# Side-chain substitutions in a minibinder for a putative amidase

The target is a putative amidase domain-containing protein from Bacillota.

Target sequence: MGAYDREKVVYYADKWWNSYNPRFRHFEDDCTNYVSQCLFAGGAPMTYAANRSGWWYKGNGSKSDSWSFSWTVAHNLRWFLEVNKRGLTATVVSSAGQLTIGDVICYDFDGDGKWQHNTIVTAIDSSGMPLVNAHSINSKKRYWSYQDSSAWTPNIQYKFFHISDSFKF

Starting minibinder sequence: QKMTIEELRKKVAEKMFEKIQENPEWQDAAGVLFGLPDESGNYALDFDTSDELYEALLQFNREDLEYVLEMV

Predicted complex (target, then binder):
């Protein structure tokens, strides 16, 4: 069993929020890849599975790298975090105020069941609310609700994942 | 004592289908989490019967089926 190091998560997130770690491929739509790297920096173990399922990345930034869908696709990570039982596990909580640094928020901007974005919590403000880092529109210490985003709609759904403090390998 | 791989596959397919019937969002979870393609090879899937799930699971070895069974 390994411990989740939330301070390492924040350090990694703040180092790379506006740049790309060359040990990984980067993408135009990079939000999930960035969050996955942050979780991994905190000690979250990979889960290898067939058909690009699970949560894993193989390689060192070259064209030969490979990865699971959940490592790079927002919709896939959202479902992986909800249902996975080994390694990187999380608990769904009902409000943003229940989150702490190193936790993950997933966004369905249109409310249609297609999850489009993920963020990593890197600070808690004076009101107890999470501030997040993200890629794609690269953001540091942004207010969690994304109400200032052009993608935001009144039908938005959020999913709040409190990442486990320790992991079973 | 052990289930045959065919019995295990059938059990997994039936339990996945039960999950989908209880919560239709599980169509997405099944496709996404377990790498199950639709007829077109897309993971955003509509499984209308447990037989369709059984067919999709034919490619799975015992270890993969046991992993899926743990989640359903």

All structures and binding outcomes here are computational predictions, not measurements.

## L33->Y

The starting design is the first template. Its L33, in helix 2, rests against target V83. The calculation disfavors tyrosine here, and the candidate cannot be placed reliably on the target. A large ring with a polar tip probably fits poorly where a compact aliphatic side chain meets valine.

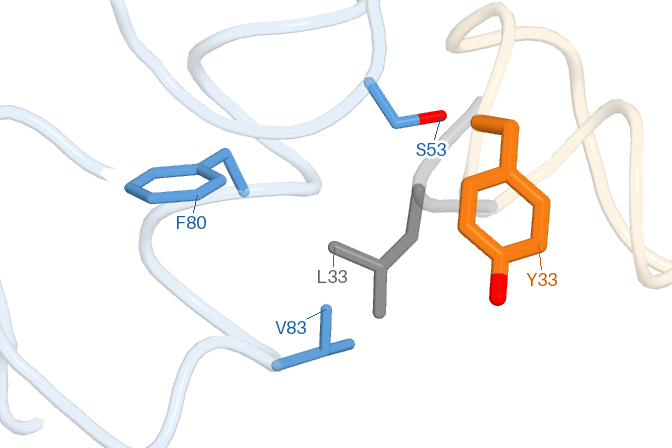
L33->Y beside target S53, F80 and V83, with the old side chain gray, the new one orange and target residues blue. In every panel, a dashed line is a polar contact in that particular model; the discussion ignores those that don't recur across predictions.

## Y67->D + M71->E

Both positions lie in binder helix 4, where Y67 grazes target T47, F80, N84 and R86, and M71 lies against target N84 and K85. This pair is disfavored and leaves the binding mode uncertain. The nearby positive charges of the target might seem to invite carboxylates, but losing nonpolar surface may cost more than the acids can recover.

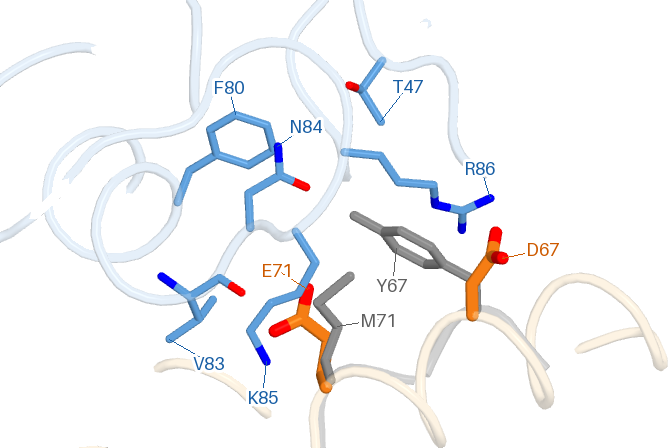
Y67->D + M71->E, overlaid on the template's pose, near target T47, F80, V83, N84, K85 and R86.

## A29->Q + V32->I + F34->Y

In binder helix 2, A29 contacts target W79, V32 contacts target N76 and W79, and F34 skims target S53. The calculation disfavors the candidate and finds no dependable pose for it. All three side chains grow, so crowding near the tryptophan is plausible, though no single substitution can be blamed.

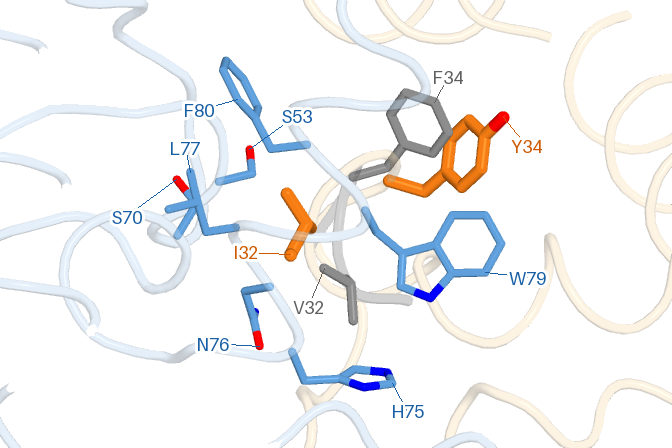
V32->I and F34->Y, overlaid on the template's pose, with target residues including S53, N76, W79 and F80.

## Y43->P + Y67->N

Binder Y43, in a loop, brushes target F69, while Y67 makes its light contacts with target T47, F80, N84 and R86. The pair is strongly favored and becomes the template.

P43 has no lasting contact, and N67 only grazes target R86. The gains appear elsewhere: binder W26 meets target W79, F60 meets target A50, and the A56 backbone hydrogen-bonds to target N51. A stiffer loop or a smaller residue at 67 may let the binder settle differently, but the two effects cannot be separated.

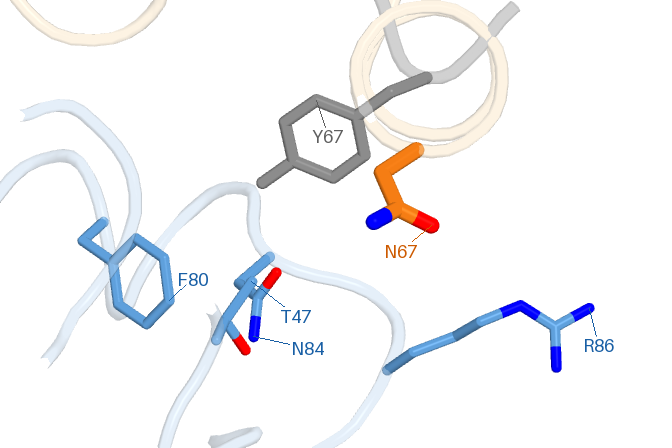
Y67->N among target T47, F80, N84 and R86.

## M71->Q

In the new template, binder M71 sits against target V83 and N84. Glutamine is strongly disfavored, and no trustworthy complex emerges. The two side chains are similar in length, so this single substitution suggests that methionine's nonpolar character matters. An amide would have to shed water to lie against the valine.

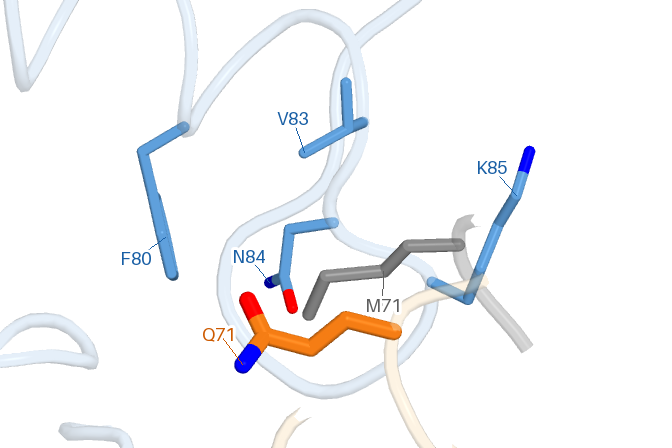
M71->Q beside target F80, V83, N84 and K85.

## E25->V + M71->N

Binder E25, in helix 2, lies along target W79, and M71 touches target V83 and N84. The calculation weighs heavily against this pair, leaving its placement unresolved. Another amide at 71 could be explanation enough, although valine also has less reach than glutamate and is less suited to a helix.

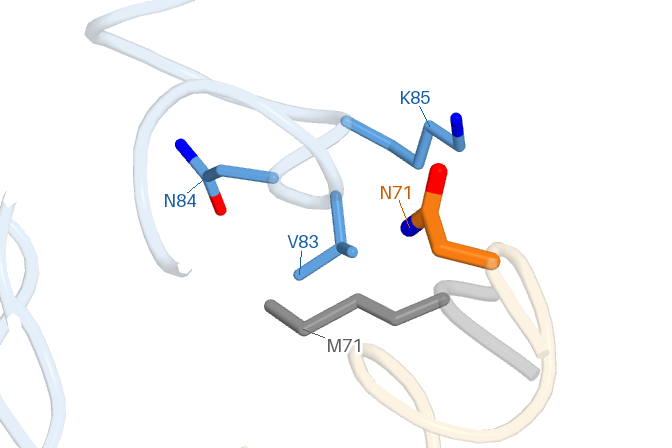
M71->N, overlaid on the template's pose, near target V83, N84 and K85.

## L33->I + L53->I

Binder L33 contacts target V83, whereas binder L53, in helix 3, makes no regular contact with the target. Conservative as both substitutions are, the candidate is strongly disfavored.

I33 merely brushes target S53, and I53 remains off the interface. Binder W26 loses target W79, and both F60 and the A56 backbone lose target N51. Branching close to the backbone may shift the binder's helices, but either position could be responsible.

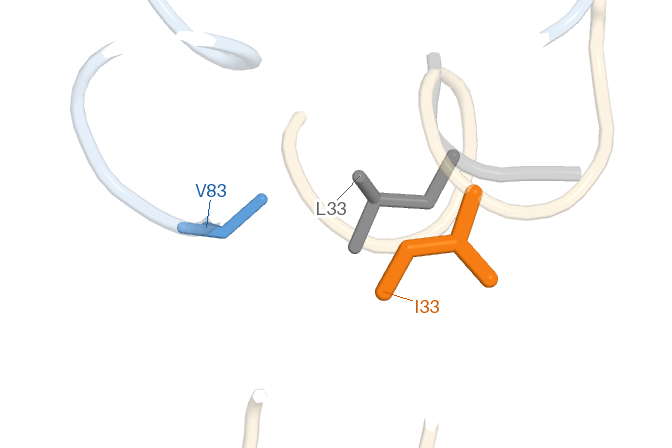
L33->I next to target V83.

## E25->A + E39->K + M71->Q

Binder E25 rests on target W79, loop residue E39 skims target F69, and M71 meets target V83 and N84. This combination is heavily disfavored, with no well-defined binding mode. Because M71->Q has a comparable effect alone, the result says little about shortening residue 25 or reversing the charge at 39.

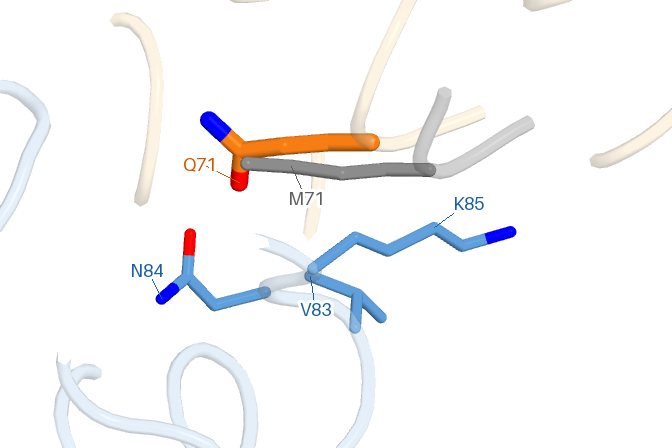
M71->Q with target V83, N84 and K85.

## L33->K + F60->W

Binder L33 covers target V83, and loop residue F60 lies against target A50 and N51. The calculation strongly disfavors the pair and cannot settle on a pose. Lysine brings a charge to a nonpolar contact, while tryptophan may be too broad for the phenylalanine's site. Either could disturb the fit.

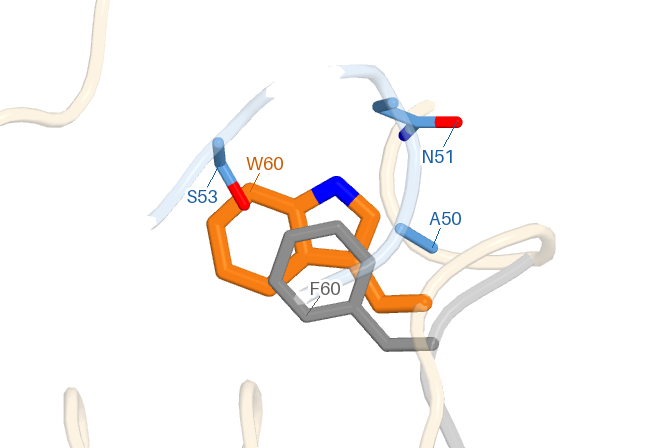
F60->W, overlaid on the template's pose, near target A50, N51 and S53.

## L33->I + S40->H + L45->I

Of these binder residues, only L33 has a persistent partner, target V83. S40 and L45 lie in a loop. The candidate is favored, and all three substitutions pass into the template.

I33 keeps the V83 contact and adds a backbone hydrogen bond to target S53, while H40 and I45 stay off the interface. Binder W26 loses target W79, and the backbones of F34 and A56 lose their bonds to target N51. Since L33->I also appears in a strongly disfavored candidate, its value seems to depend on the accompanying substitutions.

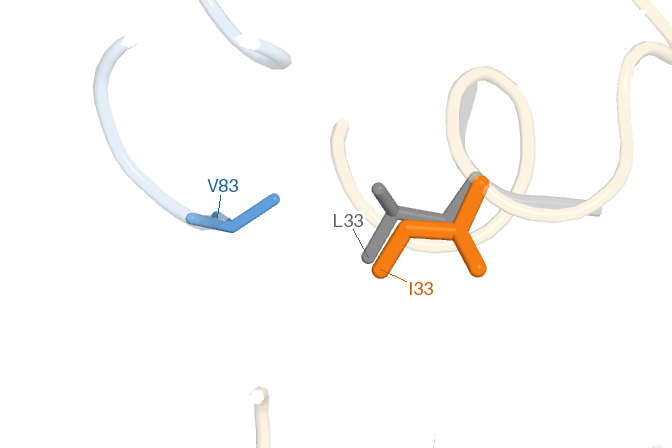
L33->I and its target neighbor V83.

## F34->Y + P37->V + F60->Q

Binder F34 grazes target N51 and S53, loop residue P37 grazes target F69 and N76, and F60 rests on target A50. The calculation is essentially indifferent to this set, so the template stays.

The Y34 backbone hydrogen-bonds to target N51 and V37 settles against target F69, but Q60 only skims target N51. Elsewhere, binder W26 regains target W79, D28 hydrogen-bonds to target H75, and the G41 backbone bonds to target N76. These gains may be offset by losing the ring at 60.

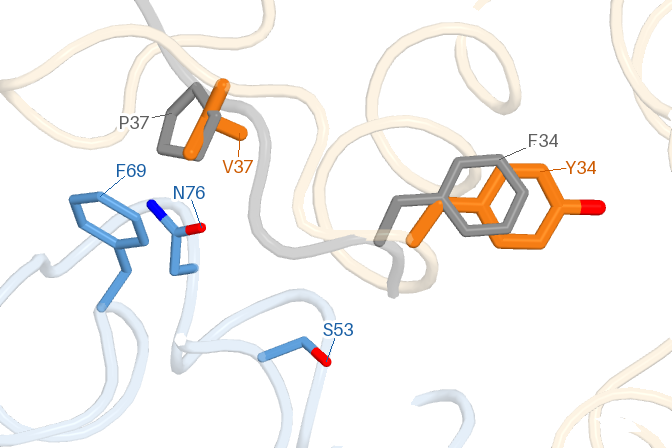
P37->V and F34->Y with target S53, F69 and N76.

## V32->Q + F34->T + Q59->T

Binder V32 sits against target N76 and W79, F34 lightly touches target N51 and S53, and loop residue Q59 contacts target N51. The result is a disfavored candidate.

Q32 hydrogen-bonds to target N76 and the G54 backbone while contacting target N76, W79 and F80. The T34 backbone bonds to target N51, and binder D28 to target H75, but T59 only brushes target A50 and N51. The richer contacts do not explain the outcome. Burying polar groups may cost more than their hydrogen bonds repay.

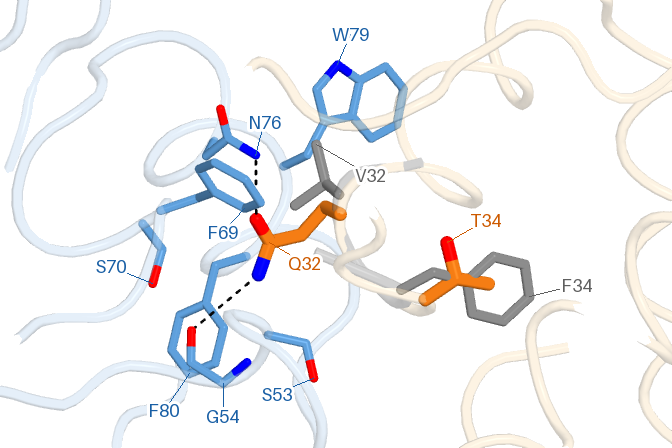
V32->Q and F34->T with target residues including S53, G54, N76, W79 and F80.

## E25->D + V32->A + Q59->M

Binder E25 and V32 both touch target W79, V32 also meets target N76, and Q59 lies against target N51. The calculation strongly disfavors this candidate, whose position on the target becomes uncertain. Shortening two side chains probably uncovers part of the tryptophan, though the loss of the amide at 59 may contribute.

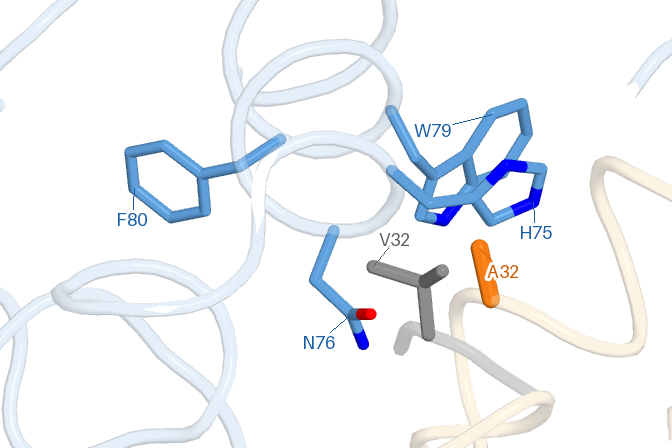
V32->A near target H75, N76, W79 and F80.

## N67->W

Binder N67 makes only a glancing contact with target R86. Tryptophan is favored here and joins the template.

W67 spreads across target T47, A49, G54 and F80 and hydrogen-bonds to target N84, and binder M71 gains contact with that same asparagine. This lone substitution can take the credit. The indole probably suits the site because it covers a patch of mostly small residues while offering an NH to a polar neighbor.

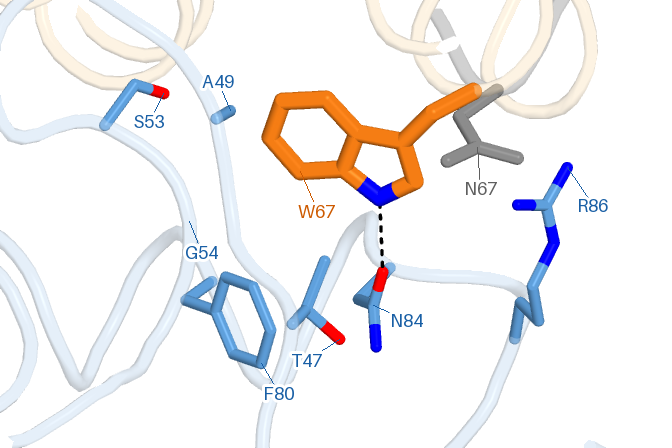
N67->W among target T47, A49, S53, G54, F80, N84 and R86.

## K19->R + F34->L

Binder K19, in helix 1, has no sustained target contact, and F34 now hydrogen-bonds to target N51 through its backbone. The calculation favors the pair, which is carried forward.

R19 stays off the interface, and L34 only skims target N51 and S53. Binder V32 gains target F80 and the L36 backbone bonds to target N76, while W26 loses target V83 and W67 loses target F80. The benefit looks indirect, perhaps a reseating of helix 2, and cannot be assigned to either substitution.

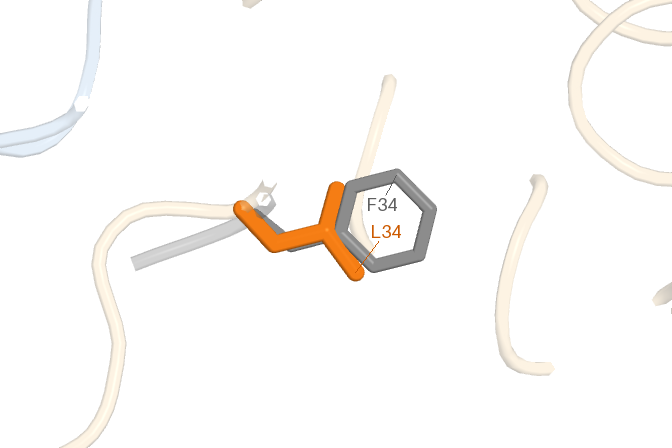
F34->L, with no target residue near enough to be drawn.

## L34->I + W67->Y + V68->I

Binder L34 brushes target N51 and S53. W67 covers target T47, A49 and G54 and bonds to target N84, while its neighbor V68 has no consistent partner. The candidate is neither favored nor disfavored, and the template is kept.

Y67 preserves the T47 and A49 contacts and the N84 bond, exchanging target G54 for R86. The I34 backbone bonds to target N51, binder F60 gains target S53, and I68 remains unengaged. In this setting, tyrosine seems able to do tryptophan's job as a ring with a hydrogen-bonding group.

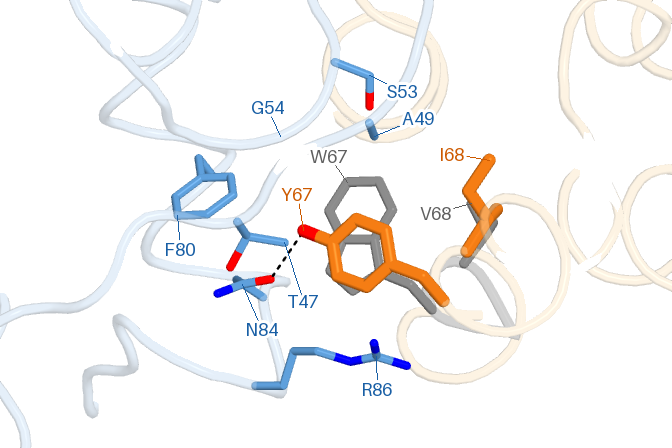
W67->Y and V68->I with target residues including T47, A49, G54, N84 and R86.

## A29->M + L36->F

Binder A29 lies against target W79, and the backbone of loop residue L36 hydrogen-bonds to target N76. The pair is strongly disfavored.

M29 reaches both target W79 and V83, but F36 only grazes target N76, without the bond. Binder V32 loses target F80, although W67 regains it and the L34 backbone bonds to target N51. Added bulk at either position may displace helix 2 and the following loop.

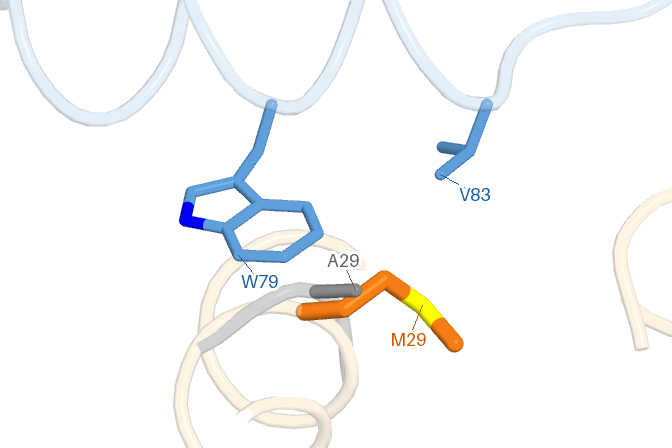
A29->M beside target W79 and V83.

## The resulting design

The best design is the template reached with K19->R + F34->L. Relative to the start, it carries K19->R + L33->I + F34->L + S40->H + Y43->P + L45->I + Y67->W. The calculation strongly favors it over the starting design and models its interface with confidence.

Final minibinder sequence: QKMTIEELRKKVAEKMFERIQENPEWQDAAGVILGLPDEHGNPAIDFDTSDELYEALLQFNREDLEWVLEMV

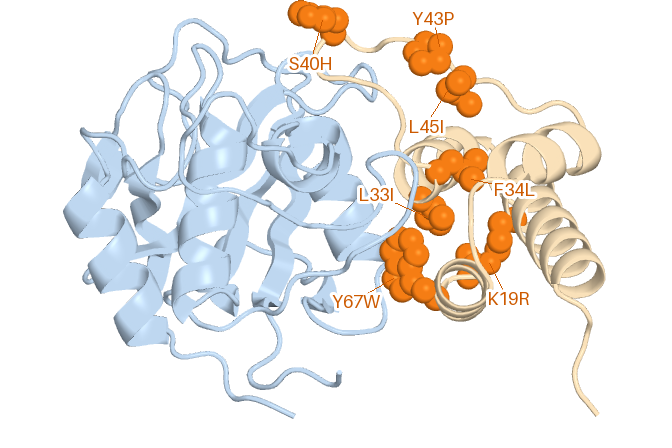
The whole complex, with the target pale blue, the binder pale orange and side chains that differ from the start as orange spheres.

## What the predictions favor

The target helix bearing H75, N76, W79, F80 and V83 is met by binder helix 2, where E25, D28, A29 and V32 gather around target W79. The predictions favor keeping glutamate at 25, a small residue at 29 and valine at 32, although these positions change only alongside others. At 33 they favor leucine or, in a suitable context, isoleucine against target V83.

In binder helix 4, position 67 is best served by an aromatic side chain that covers target T47 and A49 and hydrogen-bonds to target N84. Tryptophan has the clearest support, and tyrosine appears comparable in the later context. Methionine is preferred at 71, against target V83 and N84, while binder E70 forms a salt bridge with target R86.

Around the edges, the backbones of binder L36 and P37 bond to target N76, and D38 meets target F69. Binder Q59, F60 and D64 engage the target loop from A49 to N51.

The predictions argue against polar replacements at 71, tyrosine at 33 and, less certainly, a charge at 33 or extra bulk at 29 and 36. Additional hydrogen bonds do not by themselves raise predicted affinity, and substitutions away from the interface need to be judged by how the whole binder sits.